Editing an antibody Fv against a bacterial alkylhydroperoxidase

The target was a bacterial alkylhydroperoxidase, possibly a single domain of the protein, and its binding site lay mostly on helices. Every structure and binding effect described here was predicted by computation, and none was measured.

Target sequence: MTDISRLHDELVDRVLGSGGTAPLPMRRAAYEATGLDEPLQSLVDKVARHADLVSDGDFDAARAQGLSEDQIFEIVVCAAIGQADREYTGALAALAAATGETGGSR

The binder was an antibody Fv with a heavy chain (HC) and a light chain (LC). Numbering runs sequentially along each chain and follows no antibody scheme. Binder residues carry HC or LC, and all others belong to the target.

Starting design: VH: EVQLVESGGGLVQPGGSLKLSCAASGFSITIANIHWVRQASGKGLEWVGRISAMRHIYATAYAASMRGRLTISRDDSKNTAFLQMNSLKSDDTAMYYCVIRPLIDDVQWGQGTLVTVSS VL: DIVMTQSPLSLSVTPGEPASISCRSSQSLLYSNGKTYLEWYLQKPGQSPQPLIYLASKRFSGVPDRFSGSGSGTDFTLKIIRVEAEDAGTYYCMQDLDDVSTFGQGTRLEIK

Predicted starting complex, target first:
Amino acid sequence: MTDISRLHDELVDRVLGSGGTAPLPMRRAAYEATGLDEPLQSLVDKVARHADLVSDGDFDAARAQGLSEDQIFEIVVCAAIGQADREYTGALAALAAATGETGGSR
Amino acid sequence: EVQLVESGGGLVQPGGSLKLSCAASGFSITIANIHWVRQASGKGLEWVGRISAMRHIYATAYAASMRGRLTISRDDSKNTAFLQMNSLKSDDTAMYYCVIRPLIDDVQWGQGTLVTVSS
Amino acid sequence: DIVMTQSPLSLSVTPGEPASISCRSSQSLLYSNGKTYLEWYLQKPGQSPQPLIYLASKRFSGVPDRFSGSGSGTDFTLKIIRVEAEDAGTYYCMQDLDDVSTFGQGTRLEIK
């Protein structure tokens, strides 16, 4: 509805839409941070929650699966955006709980 | 393979209540806005309401004609959306479609479930 | 709510000939991001509606290129270059600009 909501939807459309080079199911699984085969699941878990632990070895393992640099970039971006969305939603829920607003948003 | 299955339709008396379900498989509904659209026999399509994706904190919107009588909800962990209808009237008799929109260029309609409100 | 008005409400077209369906909105569907939130759907007899056009002019995946959408502001057109028998059904425009979406009343296309 709001301008920010529409911009958010446009970002999601761009990263998860039909225009990417990595397969659509793979990009959506990266966004959700689940449902990927190794070694991609480990890379995505790190990008989402342990970015300081990402190493050259993680990227080497992804390349060994036959993924291009563009495909790996898309996976990493989808994972980052997915985690940002989850953190934003979680922060709003925590704020609502702290102000007594939970249950009123039904 | 992506599938949508509506259920919960049937015959109900005026003043009654009914809860429709829309179960998705083959993808997560978490990113999707979910709409309900109805169509009375021989009539056009009428948008009923929407529940937004998780990133928009499940915000709801309803057609003015339906406001106060409907509640749209979802349970992303069950990959399912719901339409609760109360105080049903005979002119609510229609085929009810679930419409799932993960992205601007990706929309899927279910096969519909028939609701008949008859005394 | 934004009122969507279609014309004609019914038309009959010989196979291989063009068809044109108009849709008018009670207010502009152009949003500040430069996009126009107008869609077209086809409902064949006994089936669920199927998507044709989004953002006024973009075809959904799998939609034949004989279908094209055009228009801006409040006036929109769906064109079929050469109508085929499988194109029979009812066409709806829909706006998705506001929180509340609305459909046109529909245009029934018959094949002679």

The site included an N-terminal helix bearing Asp3, Arg6, Asp9, Glu10 and Asp13 alongside the nonpolar Val12 and Leu16. Two other helical stretches contributed Arg28 to Glu32 and Asp85 to Leu92. The LC loops met the start of the N-terminal helix, while the HC loops covered the rest of the site. Each trial was compared with the baseline, meaning the best design up to that point.

The first trial, HC L103Y/I104N, looked like a large downgrade in predicted binding. In CDR-H3, HC Leu103 had rested against Val12, Asp13 and Leu16, while HC Ile104 had touched Asp13 and hydrogen-bonded to it through the backbone. The edited complex could not be modelled with confidence, so its contacts were unknown. A bulky ring beside a newly polar residue may have unsettled the loop, but neither edit could be blamed alone. The starting design remained the baseline.

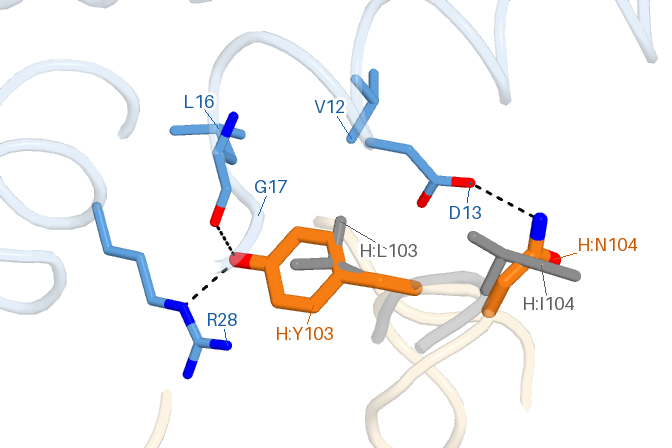
HC L103Y/I104N near Val12, Asp13, Leu16, Gly17 and Arg28, with old side chains gray, new ones orange and target residues blue. Each close-up shows one of several predicted models, with close polar atoms joined by dashes; the discussion ignores those that don't recur across predictions.

Following HC I57V/LC Y31H, the target was predicted to be bound better than by the baseline. In CDR-H2, HC Ile57 had lain against Thr89 and Leu92, and the shorter valine kept Leu92. In CDR-L1, LC Tyr31 had hydrogen-bonded to Asp3 and leaned on Arg6, whereas histidine packed against both. HC His56 also picked up His8. The smaller side chains perhaps let the loops settle more comfortably, although the credit could not be divided. Both edits were carried forward.

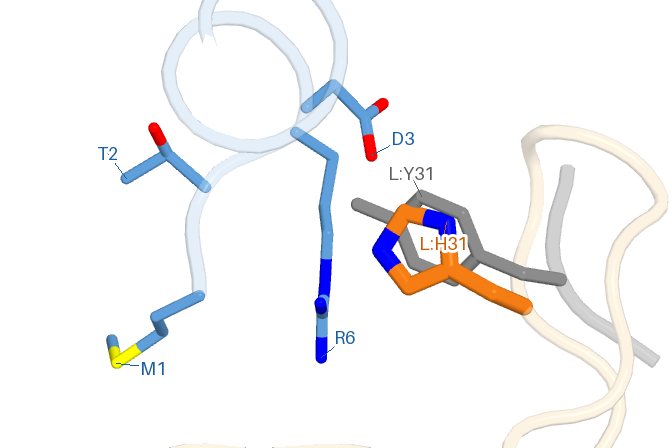
LC Y31H with target Met1, Thr2, Asp3 and Arg6.

HC D106E probably improved binding, according to the prediction. This CDR-H3 position formed a salt bridge with Arg28 both before and after, so the contacts alone did not explain the gain. Glutamate carries the same charge on a chain one methylene longer, which may have let it reach the arginine with less strain. The edit joined the baseline.

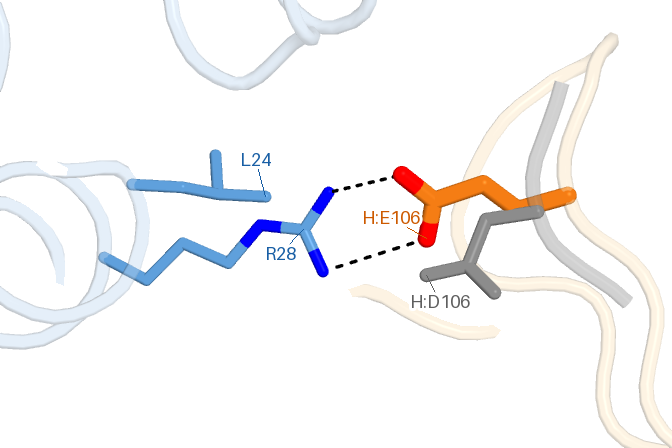
HC D106E with target Leu24 and Arg28.

With HC L103T/LC Y37W applied, the modelled hold on the target persisted about unchanged. HC Thr103 kept Asp13 but lost the leucine's nonpolar contacts with Val12 and Leu16. In CDR-L1, LC Trp37 lay against Arg6 as the tyrosine had, and elsewhere HC Asp105 gained a hydrogen bond to Ser18. Either both edits were tolerated or their effects cancelled. Neither was kept.

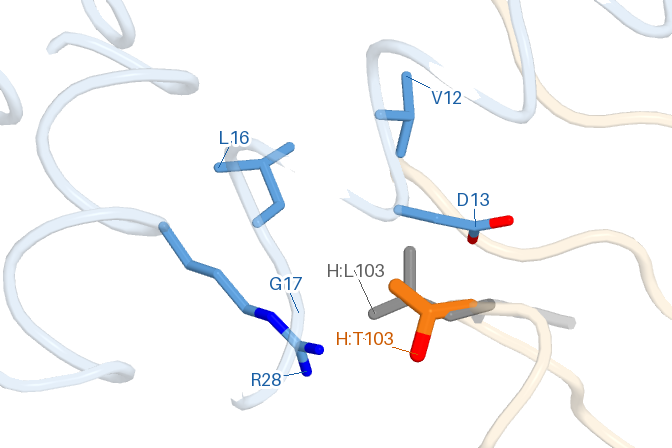
HC L103T with target Val12, Asp13, Leu16, Gly17 and Arg28.

Variant LC Y37T was predicted to lower affinity. Threonine made no lasting contact with the target, so the tyrosine's packing on Arg6 disappeared. The loss spread across the interface, as HC His56 stopped packing on Ser5 and Asp9, and HC Leu103 left Val12. Since tyrosine and tryptophan both reached Arg6, a large ring, well suited to lying along an arginine, seemed to help seat the binder. The tyrosine stayed.

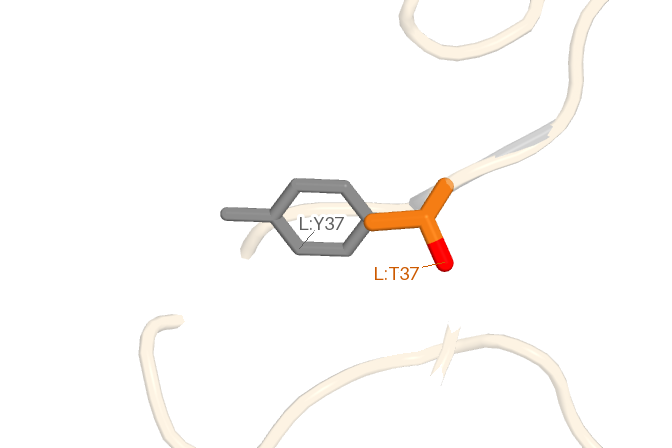
LC Y37T, with the old binder laid onto the new pose and no target residue near enough to draw.

Swapping in HC I104V/LC D98P was expected to leave a weaker binder. HC Val104 lost both the packing and the backbone hydrogen bond that isoleucine had made with Asp13. In CDR-L3, LC Asp98 had only grazed Met1, and proline found no stable partner. HC His56 again lost its packing on Ser5 and Asp9, and HC Leu103 its packing on Val12. The shorter valine or the rigid proline could have shifted the fit, and the trial did not separate them. Both were discarded.

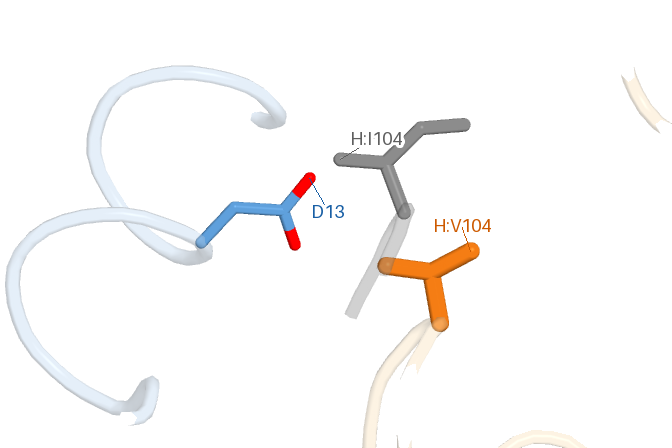
HC I104V with target Asp13.

Checked computationally, HC N33Y looked like an upgrade. The asparagine in CDR-H1 had made no consistent contact with the target. Tyrosine reached Met1 and Asp9, packing against both and hydrogen-bonding to Asp9. Its long ring and terminal hydroxyl apparently bridged a gap that the short amide could not, putting an idle position to work. The edit was carried forward.

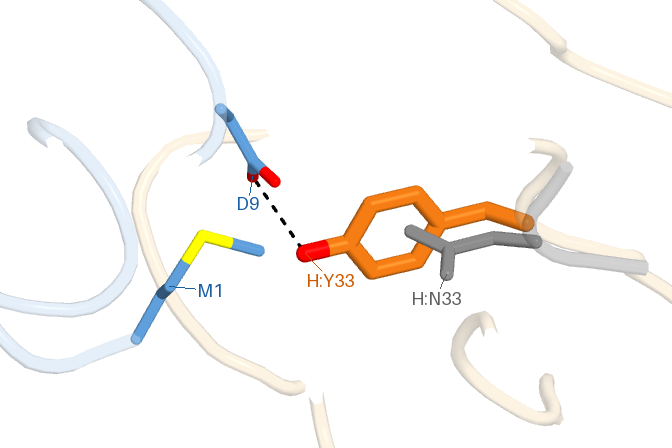
HC N33Y with target Met1 and Asp9.

After HC H56Q, the target was expected to be held less well than by the baseline. The CDR-H2 histidine had packed against Ser5, His8 and Asp9 and hydrogen-bonded to Asp9. Glutamine kept that bond and added hydrogen bonds to the side chain and backbone of Ser5, but packed only on Ser5. The new bonds, which must compete with water, apparently did not repay the loss of a flat ring against the helix. Histidine was retained.

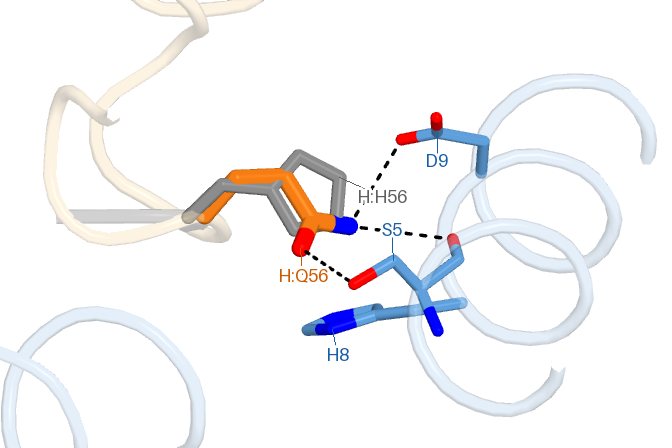
HC H56Q with target Ser5, His8 and Asp9.

LC S32T probably made no difference to computed binding. Serine and threonine each offered a hydroxyl from CDR-L1, and each hydrogen-bonded to Asp3. The added methyl group found no new contact. The baseline kept serine.

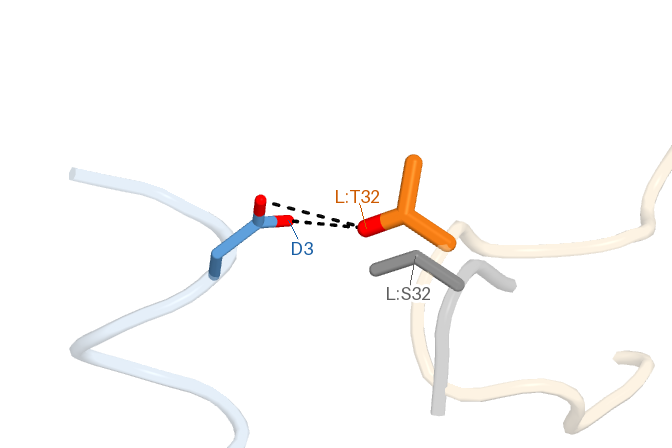
LC S32T with target Asp3.

When HC I31M was applied, the interaction was predicted to weaken. The CDR-H1 isoleucine had nestled against Leu16, Arg28 and Tyr31 of the target. Methionine kept Leu16 and Arg28 but lost Tyr31. Both side chains are hydrophobic, so shape was the likely difference, with the branched isoleucine filling this patch better than a flexible, unbranched chain. The edit was dropped.

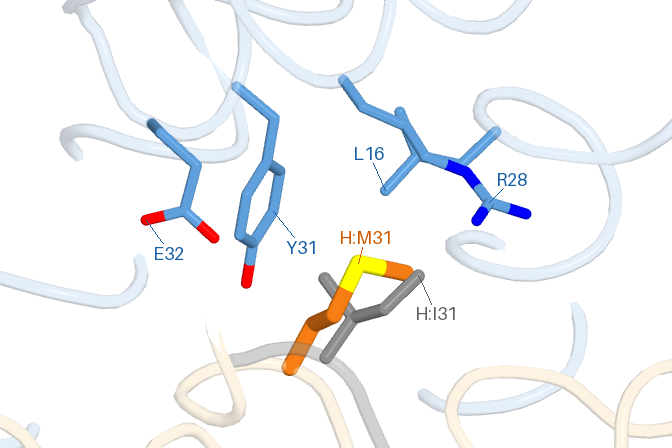
HC I31M with target Leu16, Arg28, Tyr31 and Glu32.

Variant HC S28K came out as affinity-enhancing in the model. The CDR-H1 serine had hydrogen-bonded to Glu32, and lysine packed against that residue instead. No salt bridge appeared, but the longer chain and a positive charge near an acidic residue may together have outweighed the lost bond. Lysine entered the baseline.

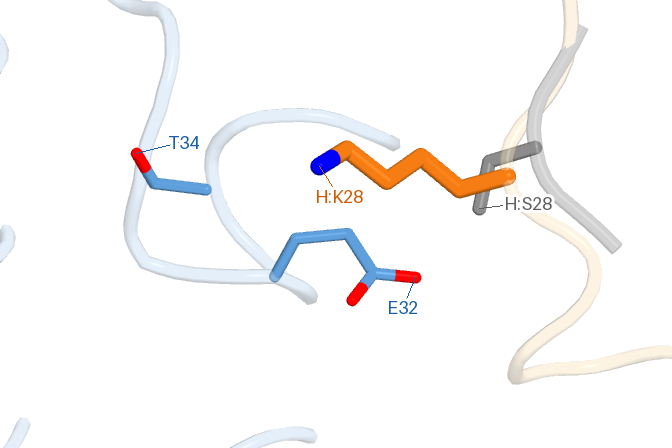
HC S28K with target Glu32 and Thr34.

Swapping in HC E106R gave a binder predicted to be weaker. The salt bridge with Arg28 vanished, and the new arginine merely brushed Ser18. HC Leu103 gained contact with Leu16, which evidently did not compensate. Aspartate and glutamate had both paired with Arg28, so the likely fault was putting a positive charge opposite another. Glutamate stayed.

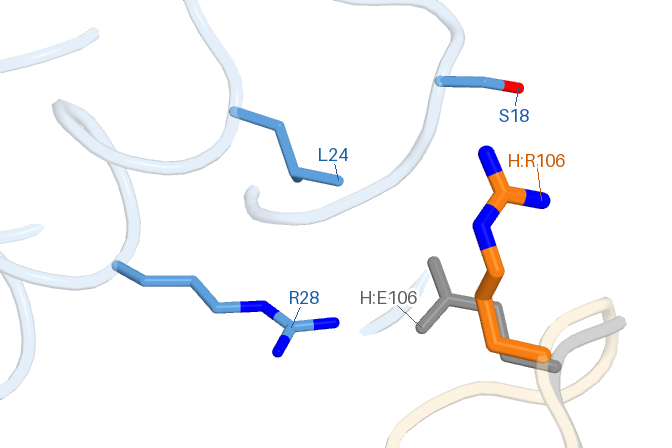
HC E106R with target Ser18, Leu24 and Arg28.

In silico, LC L97I looked like a wash. This CDR-L3 position hydrogen-bonded to Arg6 through the backbone with either residue in place. Exchanging one aliphatic isomer for another left that bond intact, which plausibly explained the indifference. Leucine was retained.

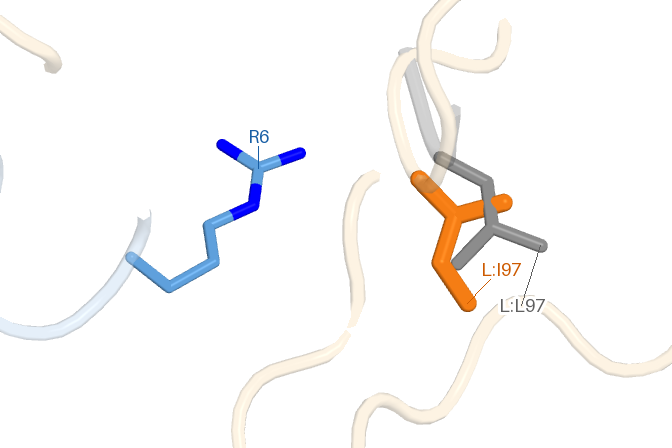
LC L97I with target Arg6.

Following HC K28T/L103F, predicted binding fell far below that of the baseline. HC Thr28 hardly reached Glu32, against which the lysine had packed. HC Phe103 kept the leucine's contacts with Val12 and Asp13 and added Leu16, Gly17 and Arg28, while HC Asp105 gained a hydrogen bond to Ser18. Wider contact therefore did not mean a better design. The ring may have crowded the site, since tyrosine at HC 103 had also accompanied a large drop and the small threonine had not. However, each of those came with a second edit, and losing the lysine could have contributed here. Neither edit was kept.

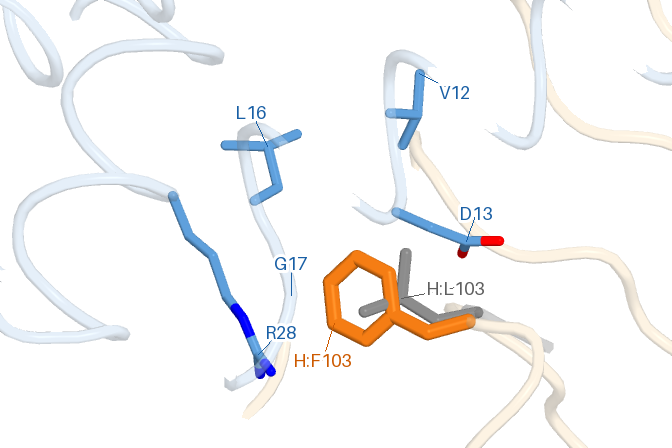
HC L103F with target Val12, Asp13, Leu16, Gly17 and Arg28.

HC R55Q probably impaired binding, and by a large predicted margin. The CDR-H2 arginine had formed a salt bridge with Asp9 while lying against His8, Val12 and Asp85. The shorter, neutral glutamine kept only His8 and Asp85. Elsewhere, HC Ile31 lost Arg28 and HC Val57 lost Thr89, although HC Leu103 gained Leu16. Arginine thus appeared to be an anchor, supplying both charge and reach between two target helices. The baseline was left as it was.

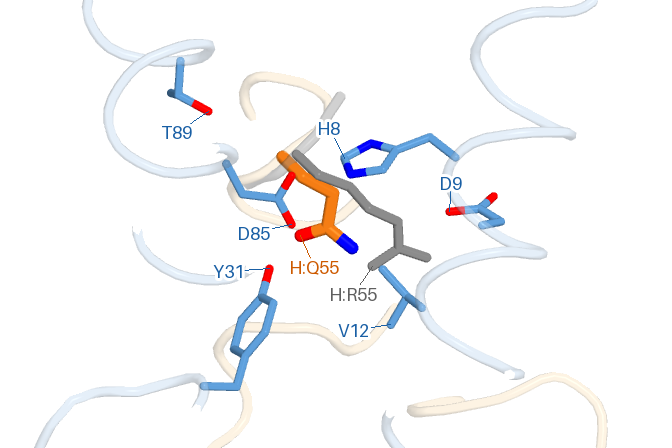
HC R55Q with target His8, Asp9, Val12, Tyr31, Asp85 and Thr89.

The best design overall carried HC S28K/N33Y/I57V/D106E and LC Y31H. It was predicted to bind far better than the starting design, and its interface was modelled with confidence.

Final design: VH: EVQLVESGGGLVQPGGSLKLSCAASGFKITIAYIHWVRQASGKGLEWVGRISAMRHVYATAYAASMRGRLTISRDDSKNTAFLQMNSLKSDDTAMYYCVIRPLIDEVQWGQGTLVTVSS VL: DIVMTQSPLSLSVTPGEPASISCRSSQSLLHSNGKTYLEWYLQKPGQSPQPLIYLASKRFSGVPDRFSGSGSGTDFTLKIIRVEAEDAGTYYCMQDLDDVSTFGQGTRLEIK

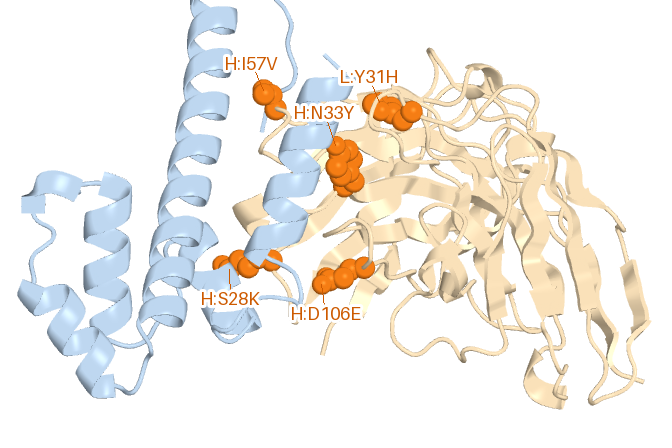
The whole final complex, with the target pale blue, the binder pale orange and side chains that differ from the start as orange spheres.

Taken together, the predictions favored a binder that surrounded Asp9, with arginine at HC 55 for the salt bridge and with histidine at HC 56 and tyrosine at HC 33 for packing and hydrogen bonds. They favored an acid at HC 106 facing Arg28, preferably glutamate, and lysine at HC 28 beside Glu32. Isoleucine suited HC 31, against Leu16 and the target's Tyr31, and an aromatic ring suited LC 37, against Arg6. Valine at HC 57 and histidine at LC 31 were favored as a pair, while conservative swaps at LC 32 and LC 97 made little difference.

The predictions argued against glutamine at HC 55 or HC 56, a positive charge at HC 106, methionine at HC 31 and a small side chain at LC 37. More tentatively, because the evidence came from paired edits, they favored keeping aromatic rings out of HC 103 and leaving HC Ile104 in place against Asp13.